# Fitting a helical minibinder to a tRNA methyltransferase

The target was tRNA (guanosine(18)-2'-O)-methyltransferase from Candidatus Dojkabacteria, possibly just one domain of it. Its site spanned helices and loops, mixing hydrophobic patches with charged side chains.

Target sequence: MSQRKVIVILEDIRSALNVGAMFRTADGAGVTELVLAGITPYPPHNRIPKTALGAVEHVSWKHYRDKREALDYVTQDQGLPLIAVETGDNAIYHTEYEYPEEVALIFGNEIGGVSDEALHRAQARVMIPMLGFKESLNVATSFGIIVYEIARQHAAYHSGKA

The 85-residue starting binder: QEEREYLETDAEHLQSFIEEQKEYLQELKEYLEQVQEEEEEEEEEEREGKREEEEELEEMIEEIEEDLEYLEEIYRQAKEYLEAQ

Backbone model:
Amino acid sequence: MSQRKVIVILEDIRSALNVGAMFRTADGAGVTELVLAGITPYPPHNRIPKTALGAVEHVSWKHYRDKREALDYVTQDQGLPLIAVETGDNAIYHTEYEYPEEVALIFGNEIGGVSDEALHRAQARVMIPMLGFKESLNVATSFGIIVYEIARQHAAYHSGKA
Amino acid sequence: QEEREYLETDAEHLQSFIEEQKEYLQELKEYLEQVQEEEEEEEEEEREGKREEEEELEEMIEEIEEDLEYLEEIYRQAKEYLEAQ
Repeated sequence: MSQRKVIVILEDIRSALNVGAMFRTADGAGVTELVLAGITPYPPHNRIPKTALGAVEHVSWKHYRDKREALDYVTQDQGLPLIAVETGDNAIYHTEYEYPEEVALIFGNEIGGVSDEALHRAQARVMIPMLGFKESLNVATSFGIIVYEIARQHAAYHSGKA
Repeated sequence: QEEREYLETDAEHLQSFIEEQKEYLQELKEYLEQVQEEEEEEEEEEREGKREEEEELEEMIEEIEEDLEYLEEIYRQAKEYLEAQ
């Protein structure tokens, strides 16, 4: 029987409200741990919404001011494959990538995206196809779509989750 | 043809996320009302101006609403595609 492990790095997220939203979504999607890196706000930051702070008690998290330490934590200490969520010519649509049961993802800055260092360390890059006229999604929305896709893929195993 | 394949696979996870986000949106709106009520009790002159926290909450709610409107449209398109099979 195997258990899934999904660790997500939030790299240089500017908005505490986005972080709060991602905590709530992480709880709902069964994300194992959030790694808050660089300038990303972290509990008990006063701008994180009260309802999201309730989710903070149910989702494990770590903070690394040095972004390289966050990358080392997931790729070396935890030994996880790293997938970057970022657009680009080489990006795979998020539903076409097969996520291992133990995996790390990284989401980047609302304006600048995922750092070059993280992109170099990632095994793959995934993106959400924009099928309508809208050009981009809020990072917390993108986070939710990705982690719920991962949860959907992992639930198909029925491997003892119950 | 490739677009059709993507629509088939995008619907299931979108439904789960959209349902969760609608609940979150409602909770954020309730929290915003609490923040606004607290400001009214403090001082009336300051109520007419927006606070930094209140403004950020309103912007977040608007972004979520816009994203949800988009995702619901994509979800409707995916359902119509599947039903046409």

All structures and changes in binding described here were computed, not measured. Each step applied script-chosen substitutions to the template, the best design so far. Substituted residues belong to the binder, and their contact partners to the target.

## Step 1: Gln15→Lys, Met60→Phe

Gln15 had no stable partner, while Met60 rested on target Leu17 and Ala21. Predicted affinity increased sharply, and this became the template. Phe60 kept both contacts and added Thr51, while Lys15 stayed unengaged. The ring probably filled this patch better, though neither substitution was tested alone.

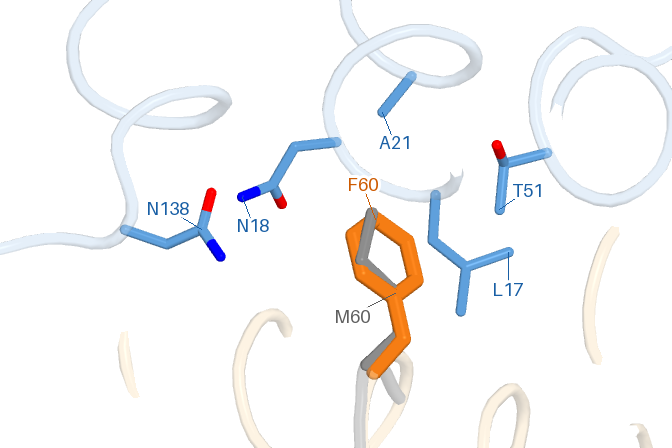
Met60→Phe near target Leu17, Ala21 and Thr51, with the old side chain gray, the new one orange and target residues blue. Only one of the repeated predictions is pictured each time, with dashes for its possible hydrogen bonds; only those that persist from model to model count as bonds in the text.

## Step 2: Gln21→Arg, Tyr24→Glu, Glu56→Asp

Gln21 grazed target Thr25, Tyr24 touched Ala21, Arg24, Thr51 and Leu53, and Glu56 paired with Arg47. The variant ranked far worse. Arg21 hydrogen-bonded to Thr25 and Asp56 kept the salt bridge, but Glu24 lost Thr51 and Leu53, suggesting that tyrosine's reach mattered.

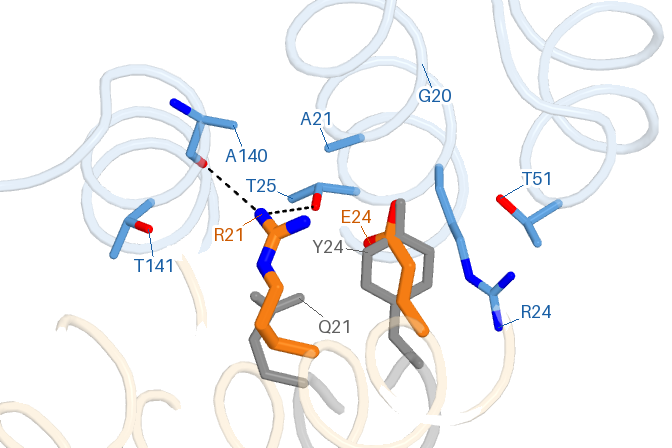
Tyr24→Glu and Gln21→Arg beside target Ala21, Arg24, Thr25 and Thr51.

## Step 3: Glu12→Asn, Glu53→Leu, Asp67→Leu

Glu12 touched target Arg152, and Glu53 paired with Lys50. Asp67 formed a salt bridge with Lys134 and hydrogen bonds to Thr141 and the Asn138 backbone. The substitutions were predicted to impair binding severely, and no reliable complex emerged. Leucine cannot make those polar bonds, a plausible cause.

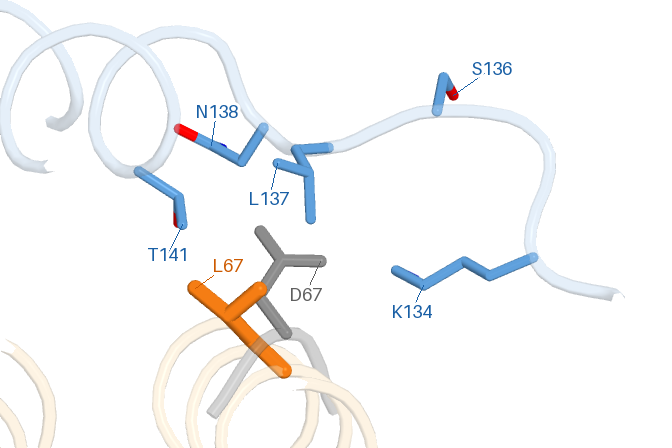
Asp67→Leu, overlaid on the earlier pose, near target Lys134, Asn138 and Thr141.

## Step 4: Leu14→Lys, Glu63→Asp, Leu71→Phe

Both leucines leaned on target Ile145, and Glu63 hydrogen-bonded to Asn138. Predicted affinity decreased steeply. Phe71 added Leu137 and Thr141, but Lys14 left Ile145 and Asp63 lost the hydrogen bond. Those losses may have outweighed the extra packing.

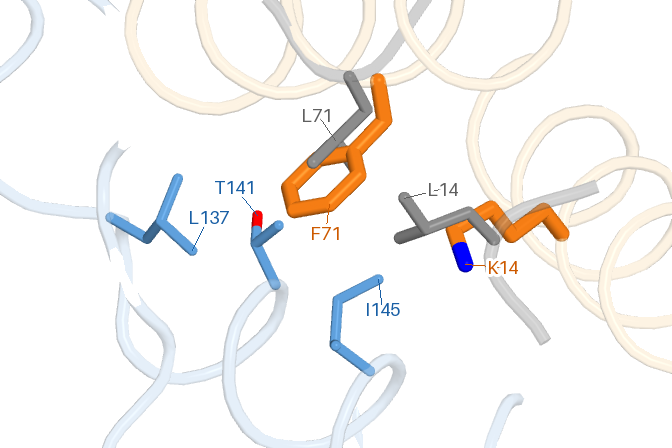
Leu71→Phe and Leu14→Lys with target Leu137, Thr141 and Ile145.

## Step 5: Tyr6→Lys, Glu20→Leu, Tyr31→Glu

Tyr6 touched target Pro129, Glu20 paired with Arg24 and touched Tyr148, and Tyr31 hydrogen-bonded to Lys50. This set was predicted to improve binding and became the template. Lys6 formed a salt bridge with Glu96 and bonded to the Thr95 backbone, Glu31 paired with Lys50, and Leu20 retained only Tyr148. The new charge pairs probably more than repaid the lost one.

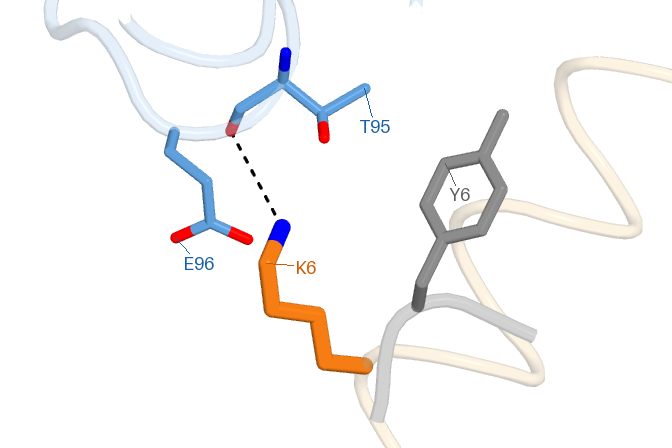
Tyr6→Lys near target Thr95 and Glu96, with the old binder overlaid on the new pose.

## Step 6: Phe17→Leu, Tyr24→Trp, Glu53→Arg

Phe17 nestled among target Thr141, Gly144, Ile145 and Tyr148, Tyr24 bonded to the Thr51 backbone, and Glu53 paired with Arg47 and Lys50. The design ranked far worse and could not be placed with confidence. Charge repulsion at Arg53 or a poorer fit at either aromatic position could be responsible.

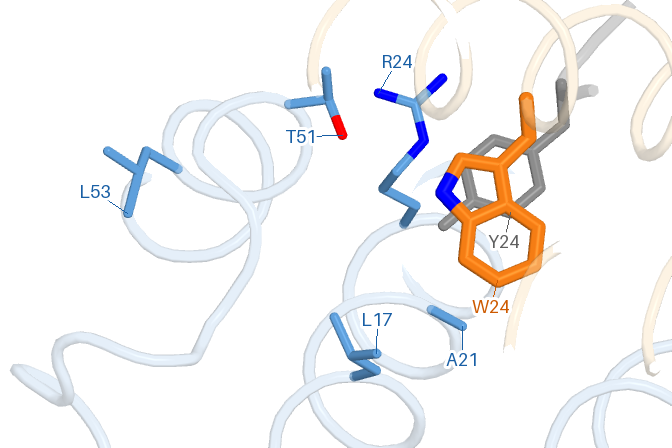
Tyr24→Trp among target Ala21, Arg24, Thr51 and Leu53.

## Step 7: Glu31→Lys, Glu56→Ser, Ile74→Met

The glutamates paired with target Lys50 and Arg47, respectively, and Ile74 touched Leu131. Predicted affinity decreased. Met74 kept its contact, but Lys31 faced a like charge and Ser56 only brushed the target. Lost charge complementarity was the likely cost.

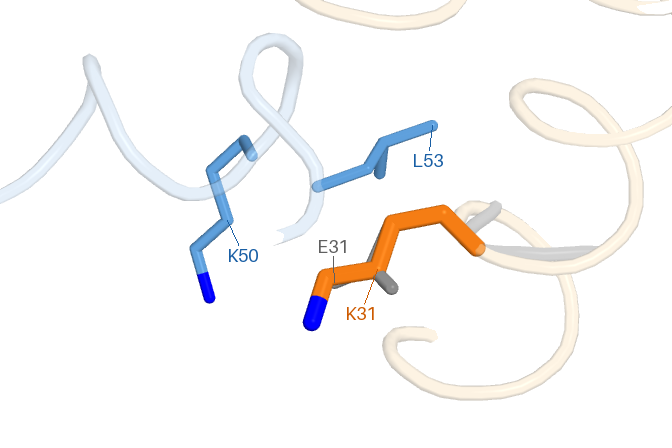
Glu31→Lys beside target Lys50 and Leu53.

## Step 8: Thr9→Ser, His13→Tyr, Glu27→Asp

Thr9 grazed target Arg152, His13 hydrogen-bonded to it, and Glu27 paired with Arg24. The ranking hardly moved, so the template stayed. Ser9 bonded to Arg152, Tyr13 bonded to the Tyr148 backbone, and Asp27 kept the salt bridge. Binder Phe17 lost Thr141, perhaps offsetting the gains.

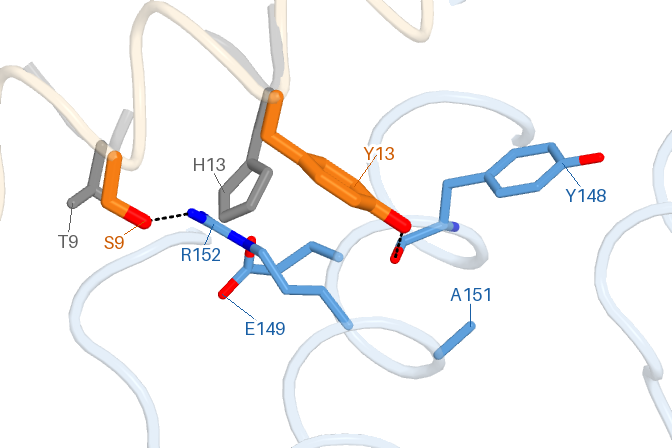
His13→Tyr and Thr9→Ser near target Tyr148 and Arg152.

## Step 9: Phe17→Tyr, Glu31→Ile, Asp67→Leu

Phe17 lay against target Gly144 and its neighbors, while Glu31 and Asp67 paired with Lys50 and Lys134. A large decrease in predicted affinity followed, with no trustworthy binding arrangement. Removing both acids may explain it, or tyrosine's hydroxyl may have lacked room.

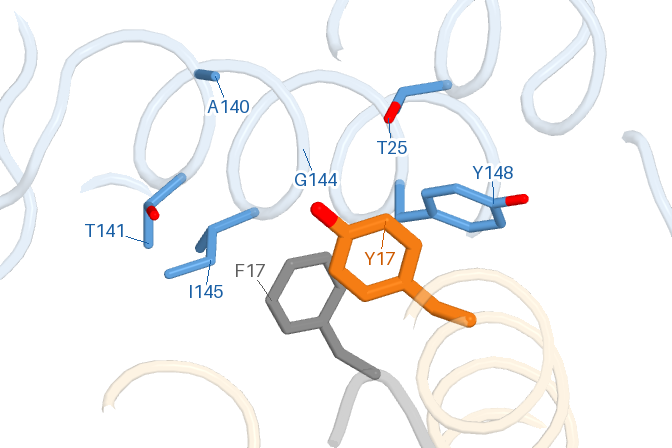
Phe17→Tyr among target Thr141, Gly144, Ile145 and Tyr148.

## Step 10: Tyr24→Met, Glu53→Gln, Glu63→Gln

Tyr24 reached target Thr51 and Leu53, Glu53 bridged Arg47 and Lys50, and Glu63 bonded to Asn138. This combination ranked worse. Gln63 kept its bond, but Met24 held only Ala21 and Arg24, and Gln53 made no salt bridges. Either loss could have contributed.

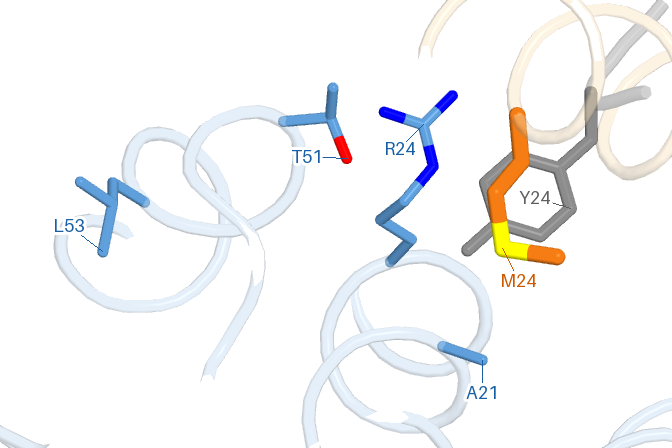
Tyr24→Met with target Ala21, Arg24, Thr51 and Leu53.

## Step 11: Val35→Ile, Glu66→Asp, Leu71→Arg

Val35 and Glu66 skimmed target Lys50 and Lys134, respectively, while Leu71 sat against Ile145. The changes were predicted to impair binding greatly, leaving the binder's placement uncertain. Arg71 was the likeliest culprit, since it brought a charge to a hydrophobic contact.

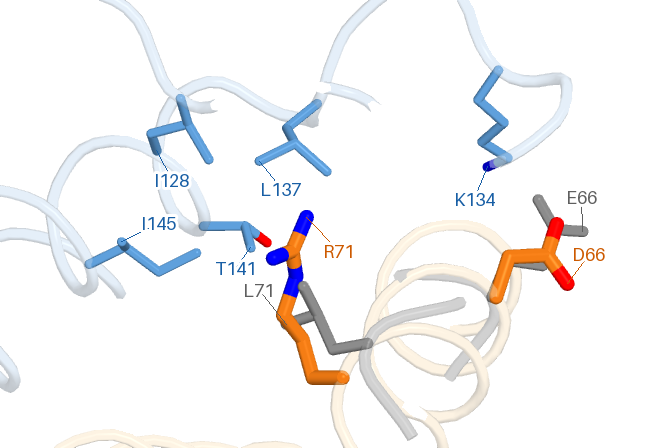
Leu71→Arg and Glu66→Asp near target Lys134, Leu137 and Ile145.

## Step 12: Ser16→Arg, Glu53→Gln, Asp67→Asn

Ser16 had no lasting contact, Glu53 paired with target Arg47 and Lys50, and Asp67 with Lys134. The result ranked worse. Arg16 found no partner, and Asn67 preserved the hydrogen bonds, but both amides lost their salt bridges. Charge seemed to matter at one or both positions.

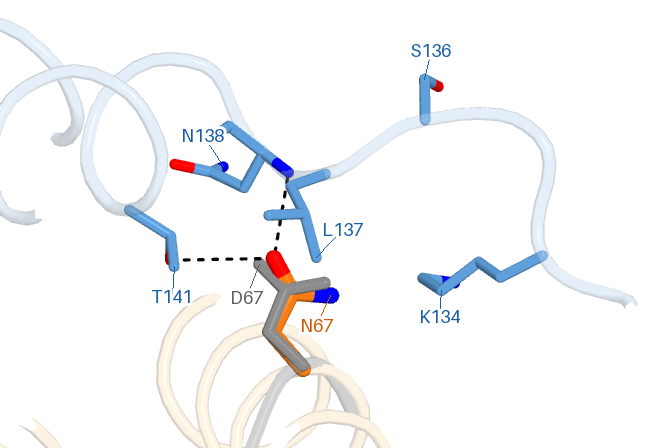
Asp67→Asn beside target Lys134, Asn138 and Thr141.

## Step 13: Lys6→Leu, Glu27→Trp, Gly49→Gln

Lys6 and Glu27 paired with target Glu96 and Arg24, and Gly49 grazed Arg47. Predicted affinity decreased sharply. The binder shifted, with Leu6 brushing Arg152, Trp27 on Thr51 and Gln49 free. Both salt bridges were gone and may have been holding it in position.

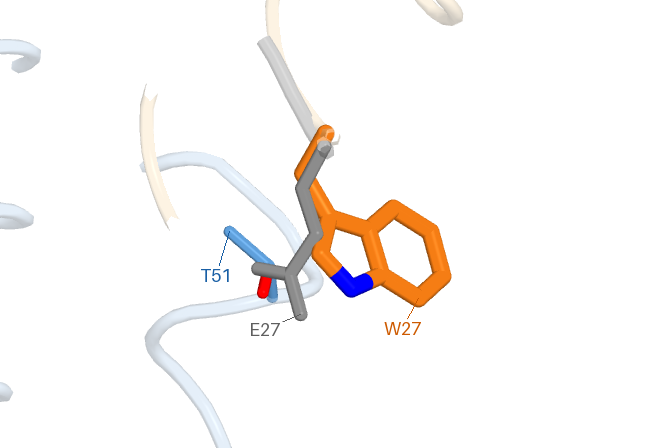
Glu27→Trp near target Thr51, with the old binder overlaid on the new pose.

## Step 14: Glu27→Ala, Glu56→Ile

These glutamates paired with target Arg24 and Arg47. Without them, the design ranked far worse. Ala27 touched Thr51 and Ile56 skimmed target Leu17, apparently a poor exchange for salt bridges.

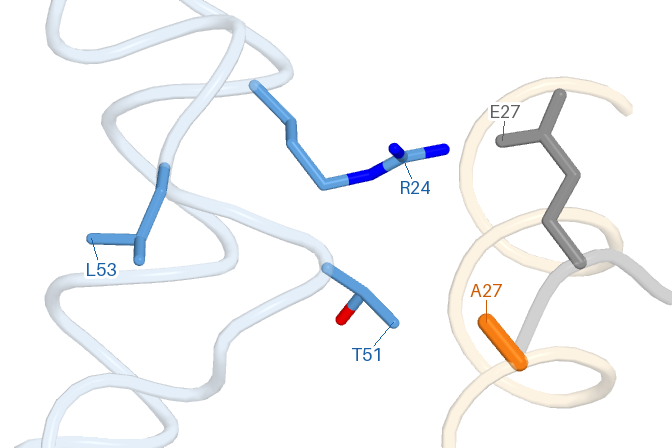
Glu27→Ala with target Arg24, Thr51 and Leu53.

## Step 15: Glu27→Gln, Glu56→Met

The same partners of target Arg24 and Arg47 received replacements closer to their own length. This was predicted to impair binding severely. Gln27 hydrogen-bonded to Arg24 and Met56 lay against Arg47, suggesting that contact without negative charge was not enough.

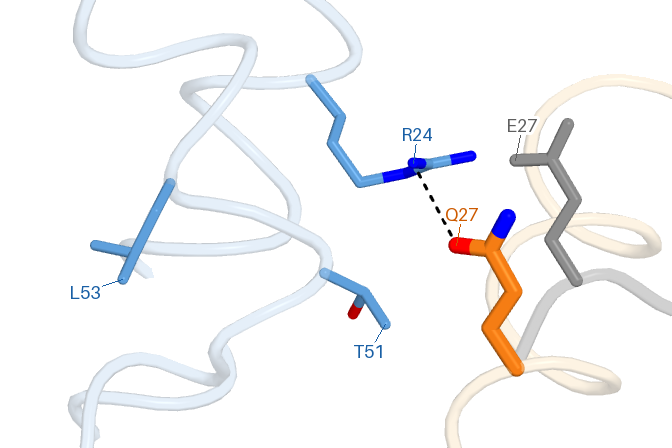
Glu27→Gln with target Arg24, Thr51 and Leu53.

## Step 16: Lys6→Tyr, Leu28→Tyr, Ile74→Leu

Lys6 paired with target Glu96, Leu28 touched Thr51, and Ile74 touched Leu131. The variant ranked far worse. Tyr6 bonded to Thr95 and Arg152 but lacked the salt bridge, Tyr28 made only glancing contacts, and Leu74 kept Leu131. Binder Tyr24 also lost Ala21, perhaps disturbed by its bulkier neighbor.

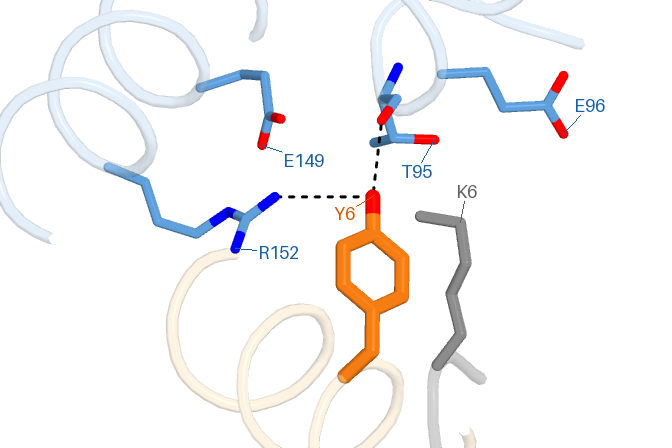
Lys6→Tyr near target Thr95, Glu96 and Arg152.

## Step 17: Thr9→Ser, His13→Tyr

Thr9 lightly touched target Arg152, and His13 bonded to it. Predicted affinity was essentially unchanged, and the template stayed. The new bonds to Arg152 and Tyr148 matched step 8, implying that Glu27→Asp had been roughly neutral there.

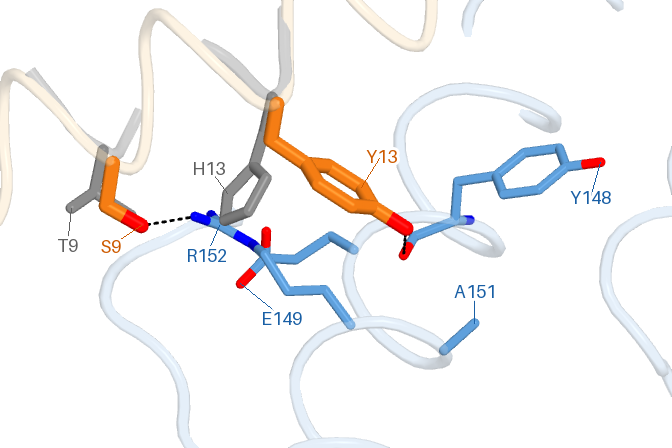
His13→Tyr and Thr9→Ser beside target Tyr148 and Arg152.

## Step 18: Phe17→Met, Val35→Ile, Glu56→Asp

Phe17 covered the patch around target Gly144, Val35 grazed Lys50, and Glu56 paired with Arg47. Predicted affinity decreased greatly. Ile35 settled against Lys50 and Asp56 kept the salt bridge, but Met17 lost Thr141 and Ile145. A flexible chain probably could not replace the ring, though Asp56, also present in step 2, may have contributed.

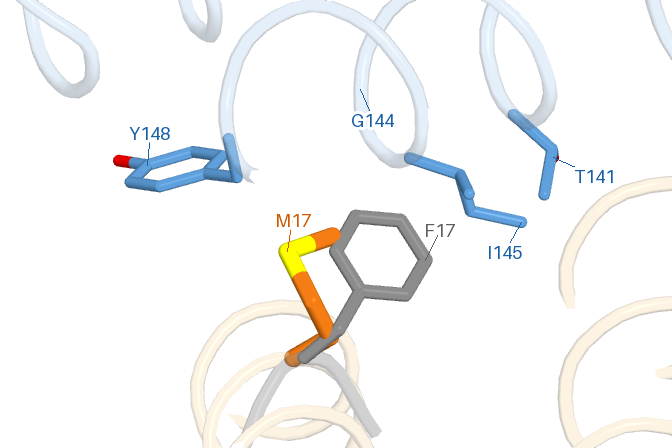
Phe17→Met among target Thr141, Gly144, Ile145 and Tyr148.

## What this target wants from a binder

The best design came from step 5 and ranked far better than the start, with a confidently predicted interface. It carried Tyr6→Lys, Gln15→Lys, Glu20→Leu, Tyr31→Glu and Met60→Phe.

Final sequence: QEEREKLETDAEHLKSFIELQKEYLQELKEELEQVQEEEEEEEEEEREGKREEEEELEEFIEEIEEDLEYLEEIYRQAKEYLEAQ

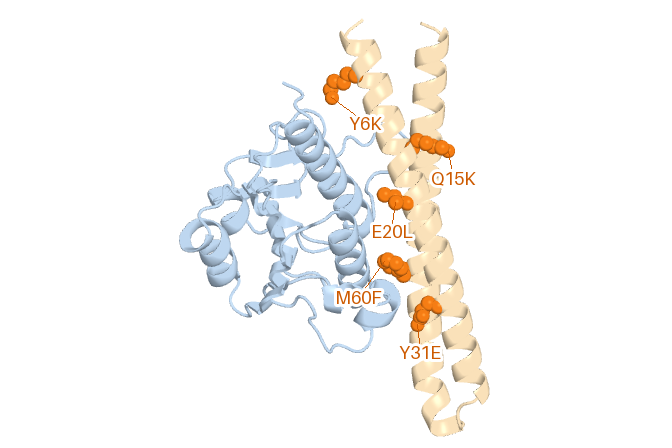
The final complex, with the target pale blue, the binder pale orange and substituted side chains as orange spheres.

Because substitutions came in groups, individual roles remain inferences. The predictions favored aromatic anchors on the binder: Phe17 against target Gly144 and Ile145, Tyr24 reaching the Thr51 backbone, and Phe60 over target Leu17 and Ala21. Binder Tyr70, Leu71 and Ile74 added hydrophobic packing around target Leu131, Leu137 and Ile145.

Around these, the predictions favored matched charges: acids at binder positions 27, 31, 53 and 56 facing target Arg24, Arg47 and Lys50, Asp67 facing Lys134, and Lys6 facing Glu96. They argued against neutralizing or reversing those charges, trading the rings at 17 and 24 for flexible chains, and putting charged residues against target Ile145.